The starting design is an antibody Fv that sits against the strands and loops of PhnA, an alkylphosphonate utilization operon protein.

Target: MWSGDDAVQVVVYRLLSKLAMQDQLDMMYLEEETREWAEAGLVLVEIVRDSNGNILEEGDAVSIIKDLPVKGAGFTAKQGTTVKNIRMVLDDATHIQGRVNGTMIFLKTDFLKKL

Starting design: VH: QVQLVQSGAEVKKPGSSVKVSCKASGGSISNYTISWVRQAPGQGLEWMGWILLLFGTTNYAQKFQGRVIITADESSNTAYMELNSLKSEDTAVYYCAKDIIEIRRGDDYSGPTAFDIWGQGTMVTVSS VL: DIVLTQTPLSLPVSLGDQASISCRSSQSFEEDYDGDVLHWYLQKPGQSPKLLIYKVSNRASGVPDRFSGSGSGTDFTLKISRVEAEDLGVYFCSQIDEDMPITFGAGTKLELK

A model of the two together, with the target as the first chain:
């Protein structure tokens, strides 16, 4: 076990959490005490990623990779549409906000590609 | 089928705060945008803001920015509107209302469409 | 902000009359949305507003077919083909455009002559 490296594991866990690298987090092995320690110090700031795992930030541009019906708006956001100047959704790393057809939309990042 | 029940009437002094609750039944409050709308005596309707708990998102009317806090609690199925620094012109009936559109975590969403269910209203009186 | 101007502000009627209420917006809504952001509510004395018509012309659940909505661009109309006593109250139009603050018209009071 990693008892001599517990502090390193905590730092790596917190860094991966801050970078929203879930695949790497899911592969980490931590004893329960070490995991509790790591999670007690987490800042609730999640990294937002596009469909390919690329990091998205305020002001980025994305393209829509498939037709997305948008609830509330009465239109479908078409594949290939460029969405500029995106905004982060504070408490939801699975969405960003961006303007499509003049309307600000909550878009699920699984179907976006960073440009 | 969804119903919204609000907290009772309140009398407040200028400069104080009020927090109005809006408890939902017949559906989860997380899945709907909940708006707050007020109506001063003899006046029309004035939108204050909305919350979509599922996305952790709020939107406030500019007039109320900095004075209003809209929150919701999934475990109690209740939305809240807090209005700070009360003035006599804040005397009104305060309504919560839910959007007709149900939102799920996998959806793309543009915002509320129309309010199909309203709470009964909460009279807030601010007197000097 | 979009200003919604309702006319008339007061509409005295006899039961059985047709009634027509106008709502005019200060801006055209986006072409891609076809004006689907305009809605109508009825508020009876001492009650909460109730949704009548959403997206210009769709009747809400339980609303009788004597209510109809129409319009496009900046001009929208609510019609009642035969006014009944339960229809009396104040009618509001509203707009809910995702890019704009939500606004309401000042109201039209439908009342007996």
């Amino acid at each position: 076990m990693w008892s001599g490296d517990d502090a390193v594991q905590v730092v790596v866990y917190r860094l991966l959490s801050k970078l929203a690298m879930q695949d790497q987090l899911d592969m980490m092995y931590l004893e329960e005490e070490t995991r509790e320690w790591a999670e007690a110090g987490l800042v609730l700031v999640e990294i937002v990623r596009d469909s390919n795992g690329n990091i998205l930030e305020e002001g980025d541009a994305v393209s829509i990779i498939k037709d997305l019906p948008v609830k509330g708006a009465g239109f479908t956001a078409k594949q290939g549409t460029t969405v500029k100047n995106i905004r982060m959704v504070l408490d939801d790393a699975t969405h960003i906000q961006g303007r499509v057809n003049g309307t600000m939309i909550f878009l699920k990042t699984d179907f976006l590609k960073k440009l | 089928q969804v119903q919204l029940v609000q907290s009772g009437a309140e009398v407040k002094k200028p400069g104080s705060s009020v927090k109005v609750s809006c408890k939902a039944s017949g559906g989860s409050i997380s899945n709907y945008t909940i708006s707050w709308v007020r109506q001063a005596p003899g006046q029309g309707l004035e939108w204050m803001g909305w919350i979509l708990l599922l996305f952790g998102t709020t939107n406030y009317a500019q007039k109320f920015q900095g004075r209003v806090i809209i929150t919701a609690d999934e475990s109690s199925n209740t939305a809240y509107m807090e209005l700070n620094s009360l003035k006599s012109e804040d005397t009104a009936v305060y309504y919560c209302a839910k959007d007709i559109i149900e939102i799920r975590r996998g959806d793309d969403y543009s915002g509320p469409t129309a309010f199909d269910i309203w709470g009964q209203g909460t009279m807030v009186t601010v007197s000097s | 902000d979009i200003v919604l101007t309702q006319t008339p502000l007061s509409l005295p009627v006899s039961l059985g009359d047709q009634a027509s209420i106008s709502c005019r917006s200060s801006q055209s809504f986006e072409e891609d949305y076809d004006g689907d952001v305009l809605h109508w509510y009825l508020q009876k004395p001492g009650q909460s507003p109730k949704l009548l018509i959403y997206k210009v012309s769709n009747r809400a659940s339980g609303v009788p077919d004597r209510f109809s909505g129409s319009g496009s661009g900046t001009d929208f109309t609510l019609k009642i083909s035969r006014v009944e006593a339960e229809d009396l109250g104040v009618y509001f139009c509203s707009q809910i455009d995702e890019d704009m603050p939500i606004t309401f018209g000042a109201g039209t009071k439908l009342e007996l002559k």

Binder residues are marked VH or VL and numbered sequentially along each chain; unmarked residues are the target's. In CDR-H3, VH Asp108, Tyr109 and Ser110 form backbone hydrogen bonds with the target's Lys71 or Phe106. Salt bridges join VH Asp107 to Lys71 and VL Asp99 to Arg99. All structures here are modeled, so every binding effect is a prediction.

## Candidate 1

Problem: What happens with glutamine in place of VL Tyr33 (CDR-L1) and tyrosine in place of VL Asp99 (CDR-L3)?

Solution: The pair is predicted to bind worse, with no reliable pose. Losing the ring against Phe75 and Thr103, the Arg99 salt bridge, or both may be responsible.

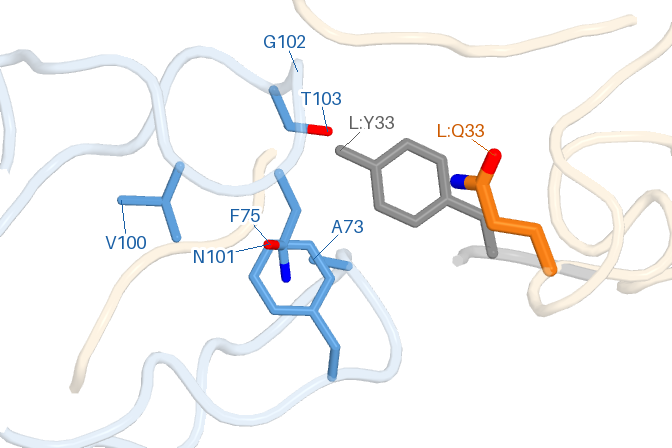
VL Gln33 overlaid on the earlier pose near Phe75 and Thr103, with the old side chain gray, the new orange and target residues blue. Dashes in these pictures mark polar contacts in a single prediction; the description keeps to bonds found in a majority of the models.

## Candidate 2

Problem: What about tyrosine in place of VH Gly106 (CDR-H3) and leucine in place of VL Asp99?

Solution: This candidate comes out far behind in the prediction, its placement uncertain. The glycine only grazed Lys108 but may allow a necessary bend, and leucine cannot pair with Arg99's charge.

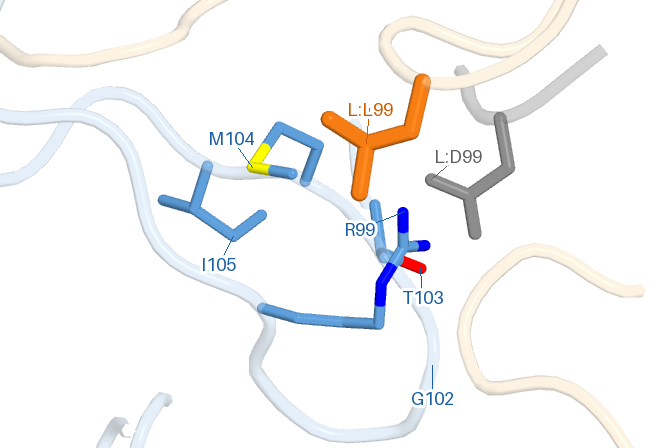
VL Leu99 overlaid on the earlier pose near Arg99 and Met104.

## Candidate 3

Problem: How do isoleucine in place of VH Leu54 (CDR-H2) and threonine in place of VH Ile103 (CDR-H3) fare?

Solution: Predicted binding is much worse, and no dependable pose emerges. The old contacts, just VH Ile103 brushing Lys71, do not explain it.

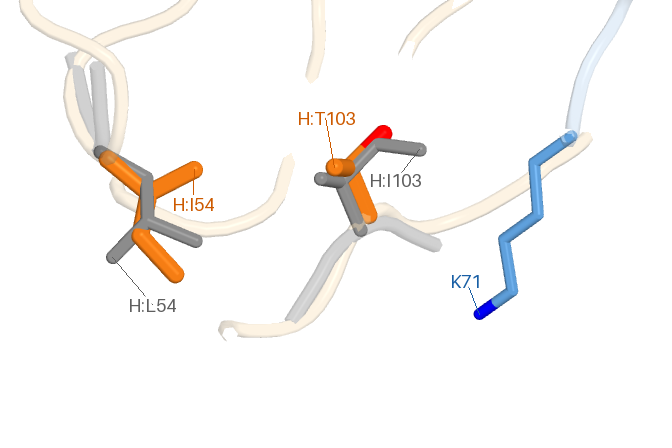
VH Thr103 and VH Ile54 overlaid on the earlier pose, with Lys71.

## Candidate 4

Problem: What does arginine in place of VH Tyr109 do?

Solution: It is predicted to bind far worse and cannot be placed reliably. A flexible, charged chain probably substitutes poorly for a ring resting on Phe106.

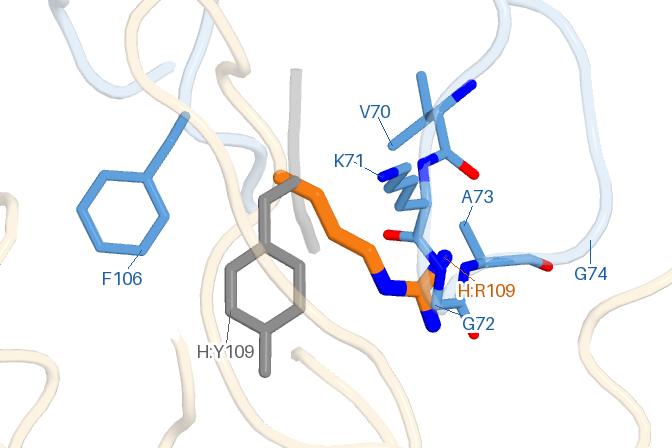
VH Arg109 overlaid on the earlier pose near Lys71 and Phe106.

## Candidate 5

Problem: What about leucine in place of VL Glu98 (CDR-L3)?

Solution: Leucine comes out far ahead in the prediction, replacing the start as the best design so far. Glutamate skimmed Thr103 and Met104, whereas leucine nestles against Met104, Ile105 and Phe106, probably burying a greasy patch ill suited to a charge. Elsewhere, VL Lys55 gains a hydrogen bond to Gly72's backbone.

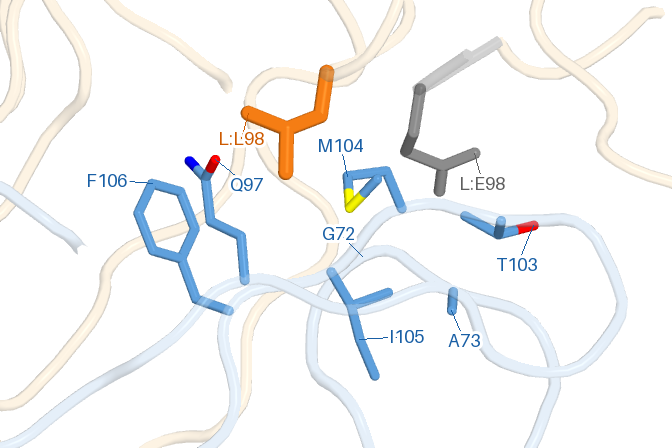
VL Leu98 with Met104, Ile105 and Phe106.

## Candidate 6

Problem: How does phenylalanine in place of VH Tyr109 compare?

Solution: It is predicted to bind much worse. The ring keeps its contacts and adds His95, but VH Leu52 and VH Phe55 leave Phe106. Tyrosine's hydroxyl seems to matter, though no direct contact shows why.

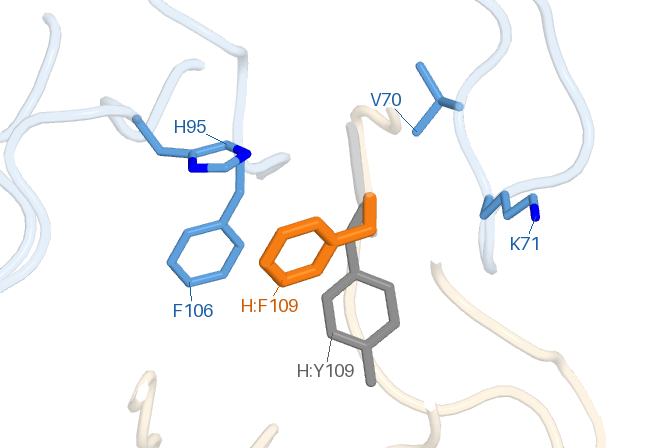
VH Phe109 with Lys71, His95 and Phe106.

## Candidate 7

Problem: What follows from glutamate in place of VH Arg104 and asparagine in place of VH Asp108, both in CDR-H3?

Solution: The pair is predicted to bind better, and both mutations stay. Asparagine still lies against Leu68, Val70 and Leu107, and its amide, a donor unlike aspartate, adds a hydrogen bond to Pro69's backbone. VH position 104 only brushes Lys71 either way, though its charge reversal could contribute.

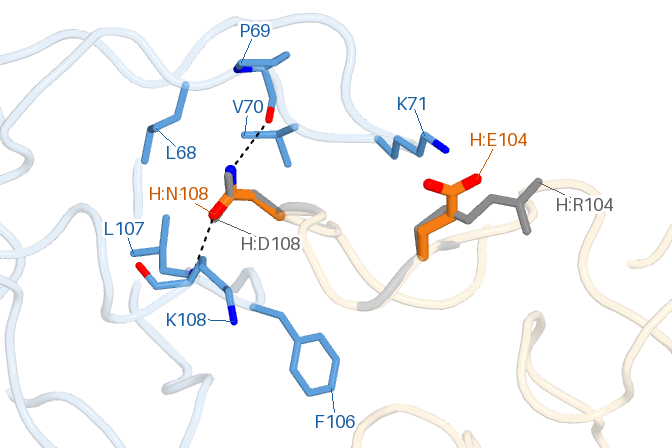
VH Asn108 and VH Glu104 with Leu68, Pro69 and Lys71.

## Candidate 8

Problem: What if phenylalanine in place of VH Tyr109 accompanies alanine in place of VH Ser110?

Solution: The combination comes out behind in the prediction. Backbone pairing survives, but the pose shifts, and alanine lacks serine's side-chain hydrogen bonds to the backbone of Lys71, Gly72 and Ala73. Either missing hydroxyl could matter.

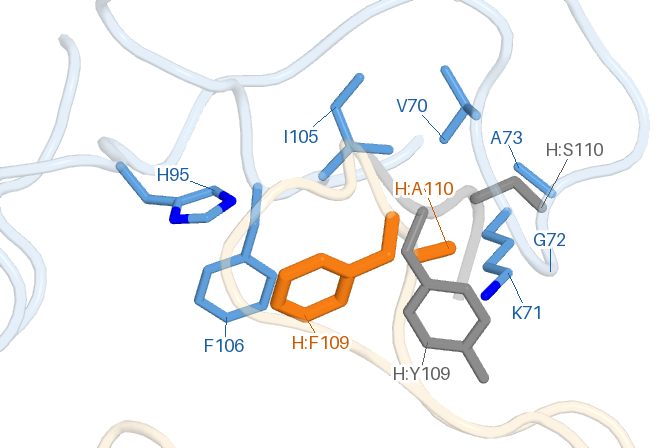
VH Ala110 and VH Phe109 with Lys71, Ala73 and Phe106.

## Candidate 9

Problem: How do valine in place of VH Thr57 (CDR-H2) and tyrosine in place of VL Asp32 (CDR-L1) fare?

Solution: They come out ahead in the prediction and join the best design so far. Valine touches Phe106 as threonine did, perhaps suiting the ring by being less polar. VL position 32 still only skims Asn101, Gly102 and Thr103, so the contacts leave the cause open.

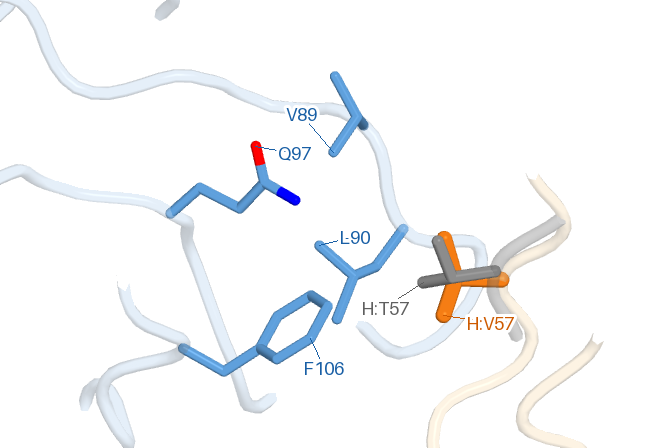
VH Val57 with Leu90 and Phe106.

## Candidate 10

Problem: What about glycine in place of VH Ser110 and isoleucine in place of VL Tyr32?

Solution: Predicted binding is far worse. Glycine keeps the backbone pairing with Lys71 but loses serine's other hydrogen bonds and its fit against Gly72 and Ala73, plausibly loosening the loop. Isoleucine makes no lasting contact.

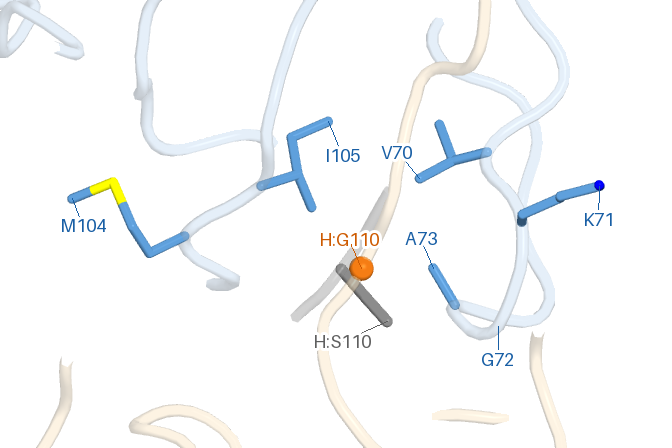
VH Gly110 with Lys71, Gly72 and Ala73.

## Candidate 11

Problem: What happens with arginine in place of VH Asp107 and phenylalanine in place of VL Leu98?

Solution: The prediction puts this candidate far behind, without a trustworthy pose. Arginine may repel Lys71, the aspartate's salt-bridge partner, and phenylalanine may crowd leucine's patch.

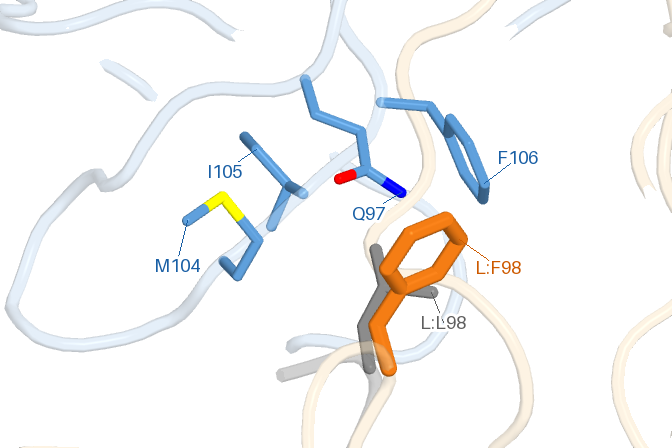
VL Phe98 overlaid on the earlier pose near Met104 and Phe106.

## Candidate 12

Problem: How do asparagine in place of VH Gly111 (CDR-H3) and tryptophan in place of VL Lys55 (CDR-L2) compare?

Solution: This version is predicted to bind worse. Asparagine, like glycine, hardly reaches the target. Tryptophan trades the Gly72 hydrogen bond for contact with Ala73, and VH Asn108 loses its bond to Pro69; both losses may count.

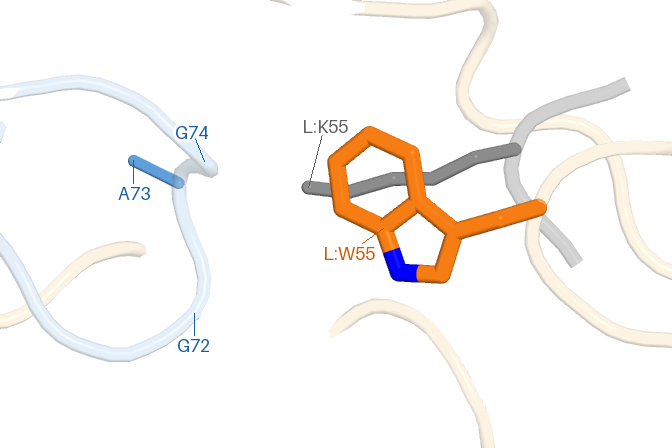
VL Trp55 with Gly72 and Ala73.

## Candidate 13

Problem: What comes of tryptophan in place of VL Tyr33 and proline in place of VL Asp99?

Solution: In the prediction, they come out behind. Tryptophan still meets Phe75, exchanging Asn101 for Ala73. Proline rests on Thr103 but forfeits aspartate's salt bridges, by now to both Arg87 and Arg99, a likely cost.

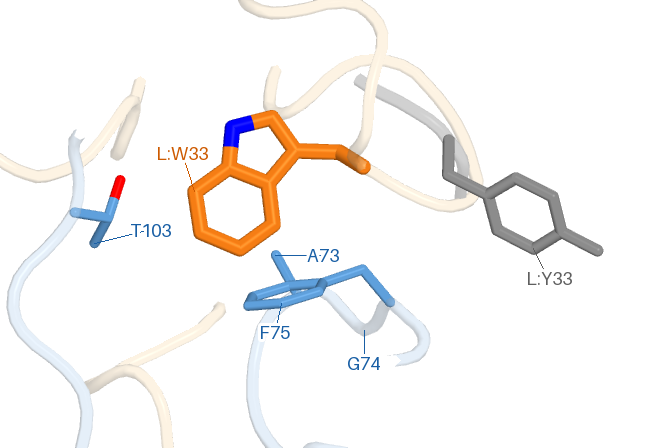
VL Trp33 near Ala73 and Phe75, with the old binder overlaid on the new pose.

## Candidate 14

Problem: What does aspartate in place of VH Ser110 do?

Solution: It is predicted to bind far worse. Aspartate touches more residues, adding Val70, Phe75 and Ile105, but burying a charge among these nonpolar groups probably costs more than the contacts return.

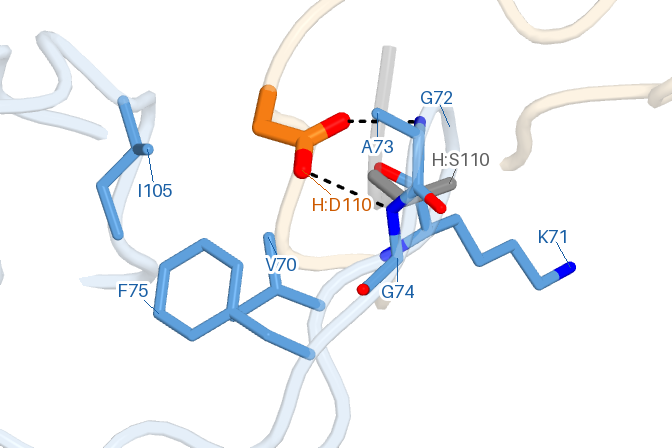
VH Asp110 near Val70, Phe75 and Ile105, with the old binder overlaid on the new pose.

## Candidate 15

Problem: What about histidine in place of VH Tyr109 and asparagine in place of VL Leu98?

Solution: The pair falls far behind in the prediction, with no settled pose. Both original residues lay against Phe106, and more polar replacements may cover it poorly.

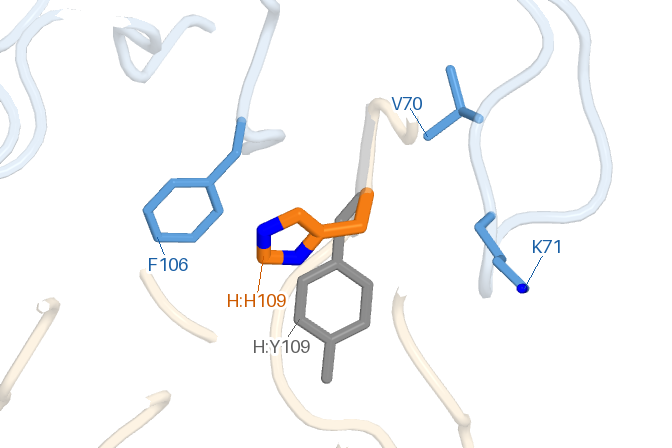
VH His109 with Lys71 and Phe106.

## Candidate 16

Problem: How does glutamine in place of VL Leu98 fare?

Solution: Predicted binding is worse. Glutamine holds none of leucine's contacts with Gln97, Met104, Ile105 and Phe106, suggesting that this spot needs a hydrophobic side chain and that being uncharged is not enough.

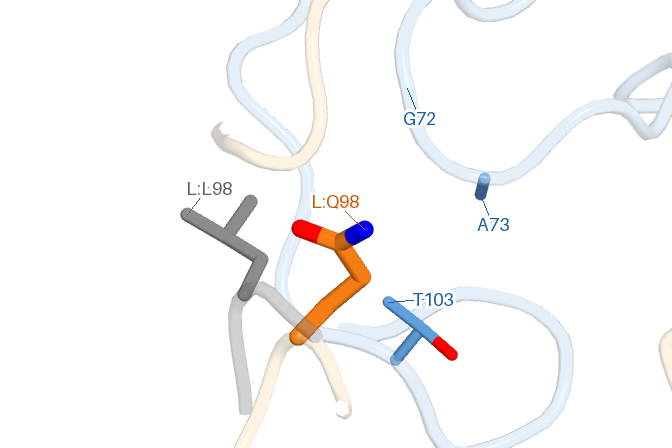
VL Gln98 with Gly72, Ala73 and Thr103, the old binder overlaid on the new pose.

## What PhnA wants

Candidate 9 is the best overall: VH: QVQLVQSGAEVKKPGSSVKVSCKASGGSISNYTISWVRQAPGQGLEWMGWILLLFGVTNYAQKFQGRVIITADESSNTAYMELNSLKSEDTAVYYCAKDIIEIERGDNYSGPTAFDIWGQGTMVTVSS VL: DIVLTQTPLSLPVSLGDQASISCRSSQSFEEYYDGDVLHWYLQKPGQSPKLLIYKVSNRASGVPDRFSGSGSGTDFTLKISRVEAEDLGVYFCSQIDLDMPITFGAGTKLELK

It carries VH Val57, Glu104 and Asn108 with VL Tyr32 and Leu98, and is predicted to bind far better than the start, through a confidently modeled interface.

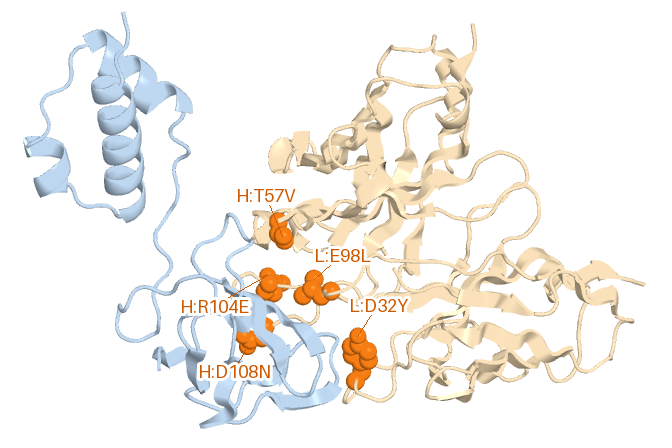
The final complex, with the target pale blue, the binder pale orange and mutated side chains as orange spheres.

The predictions favor a CDR-H3 that pairs its backbone with Lys71 and Phe106, using tyrosine at VH 109 and small, neutral serine at VH 110. They also favor leucine at VL 98 against Met104, Ile105 and Phe106, the only gain traced to a single mutation. Evidence from paired mutations points more tentatively to an amide at VH 108, valine at VH 57, lysine at VL 55, and acids at VH 107 and VL 99 facing the target's positive charges.

For predicted binding, avoid charge at VH 110, polar side chains at VL 98 and mutations that remove the salt bridges. Keep VH Tyr109, where even phenylalanine falls well short in the models.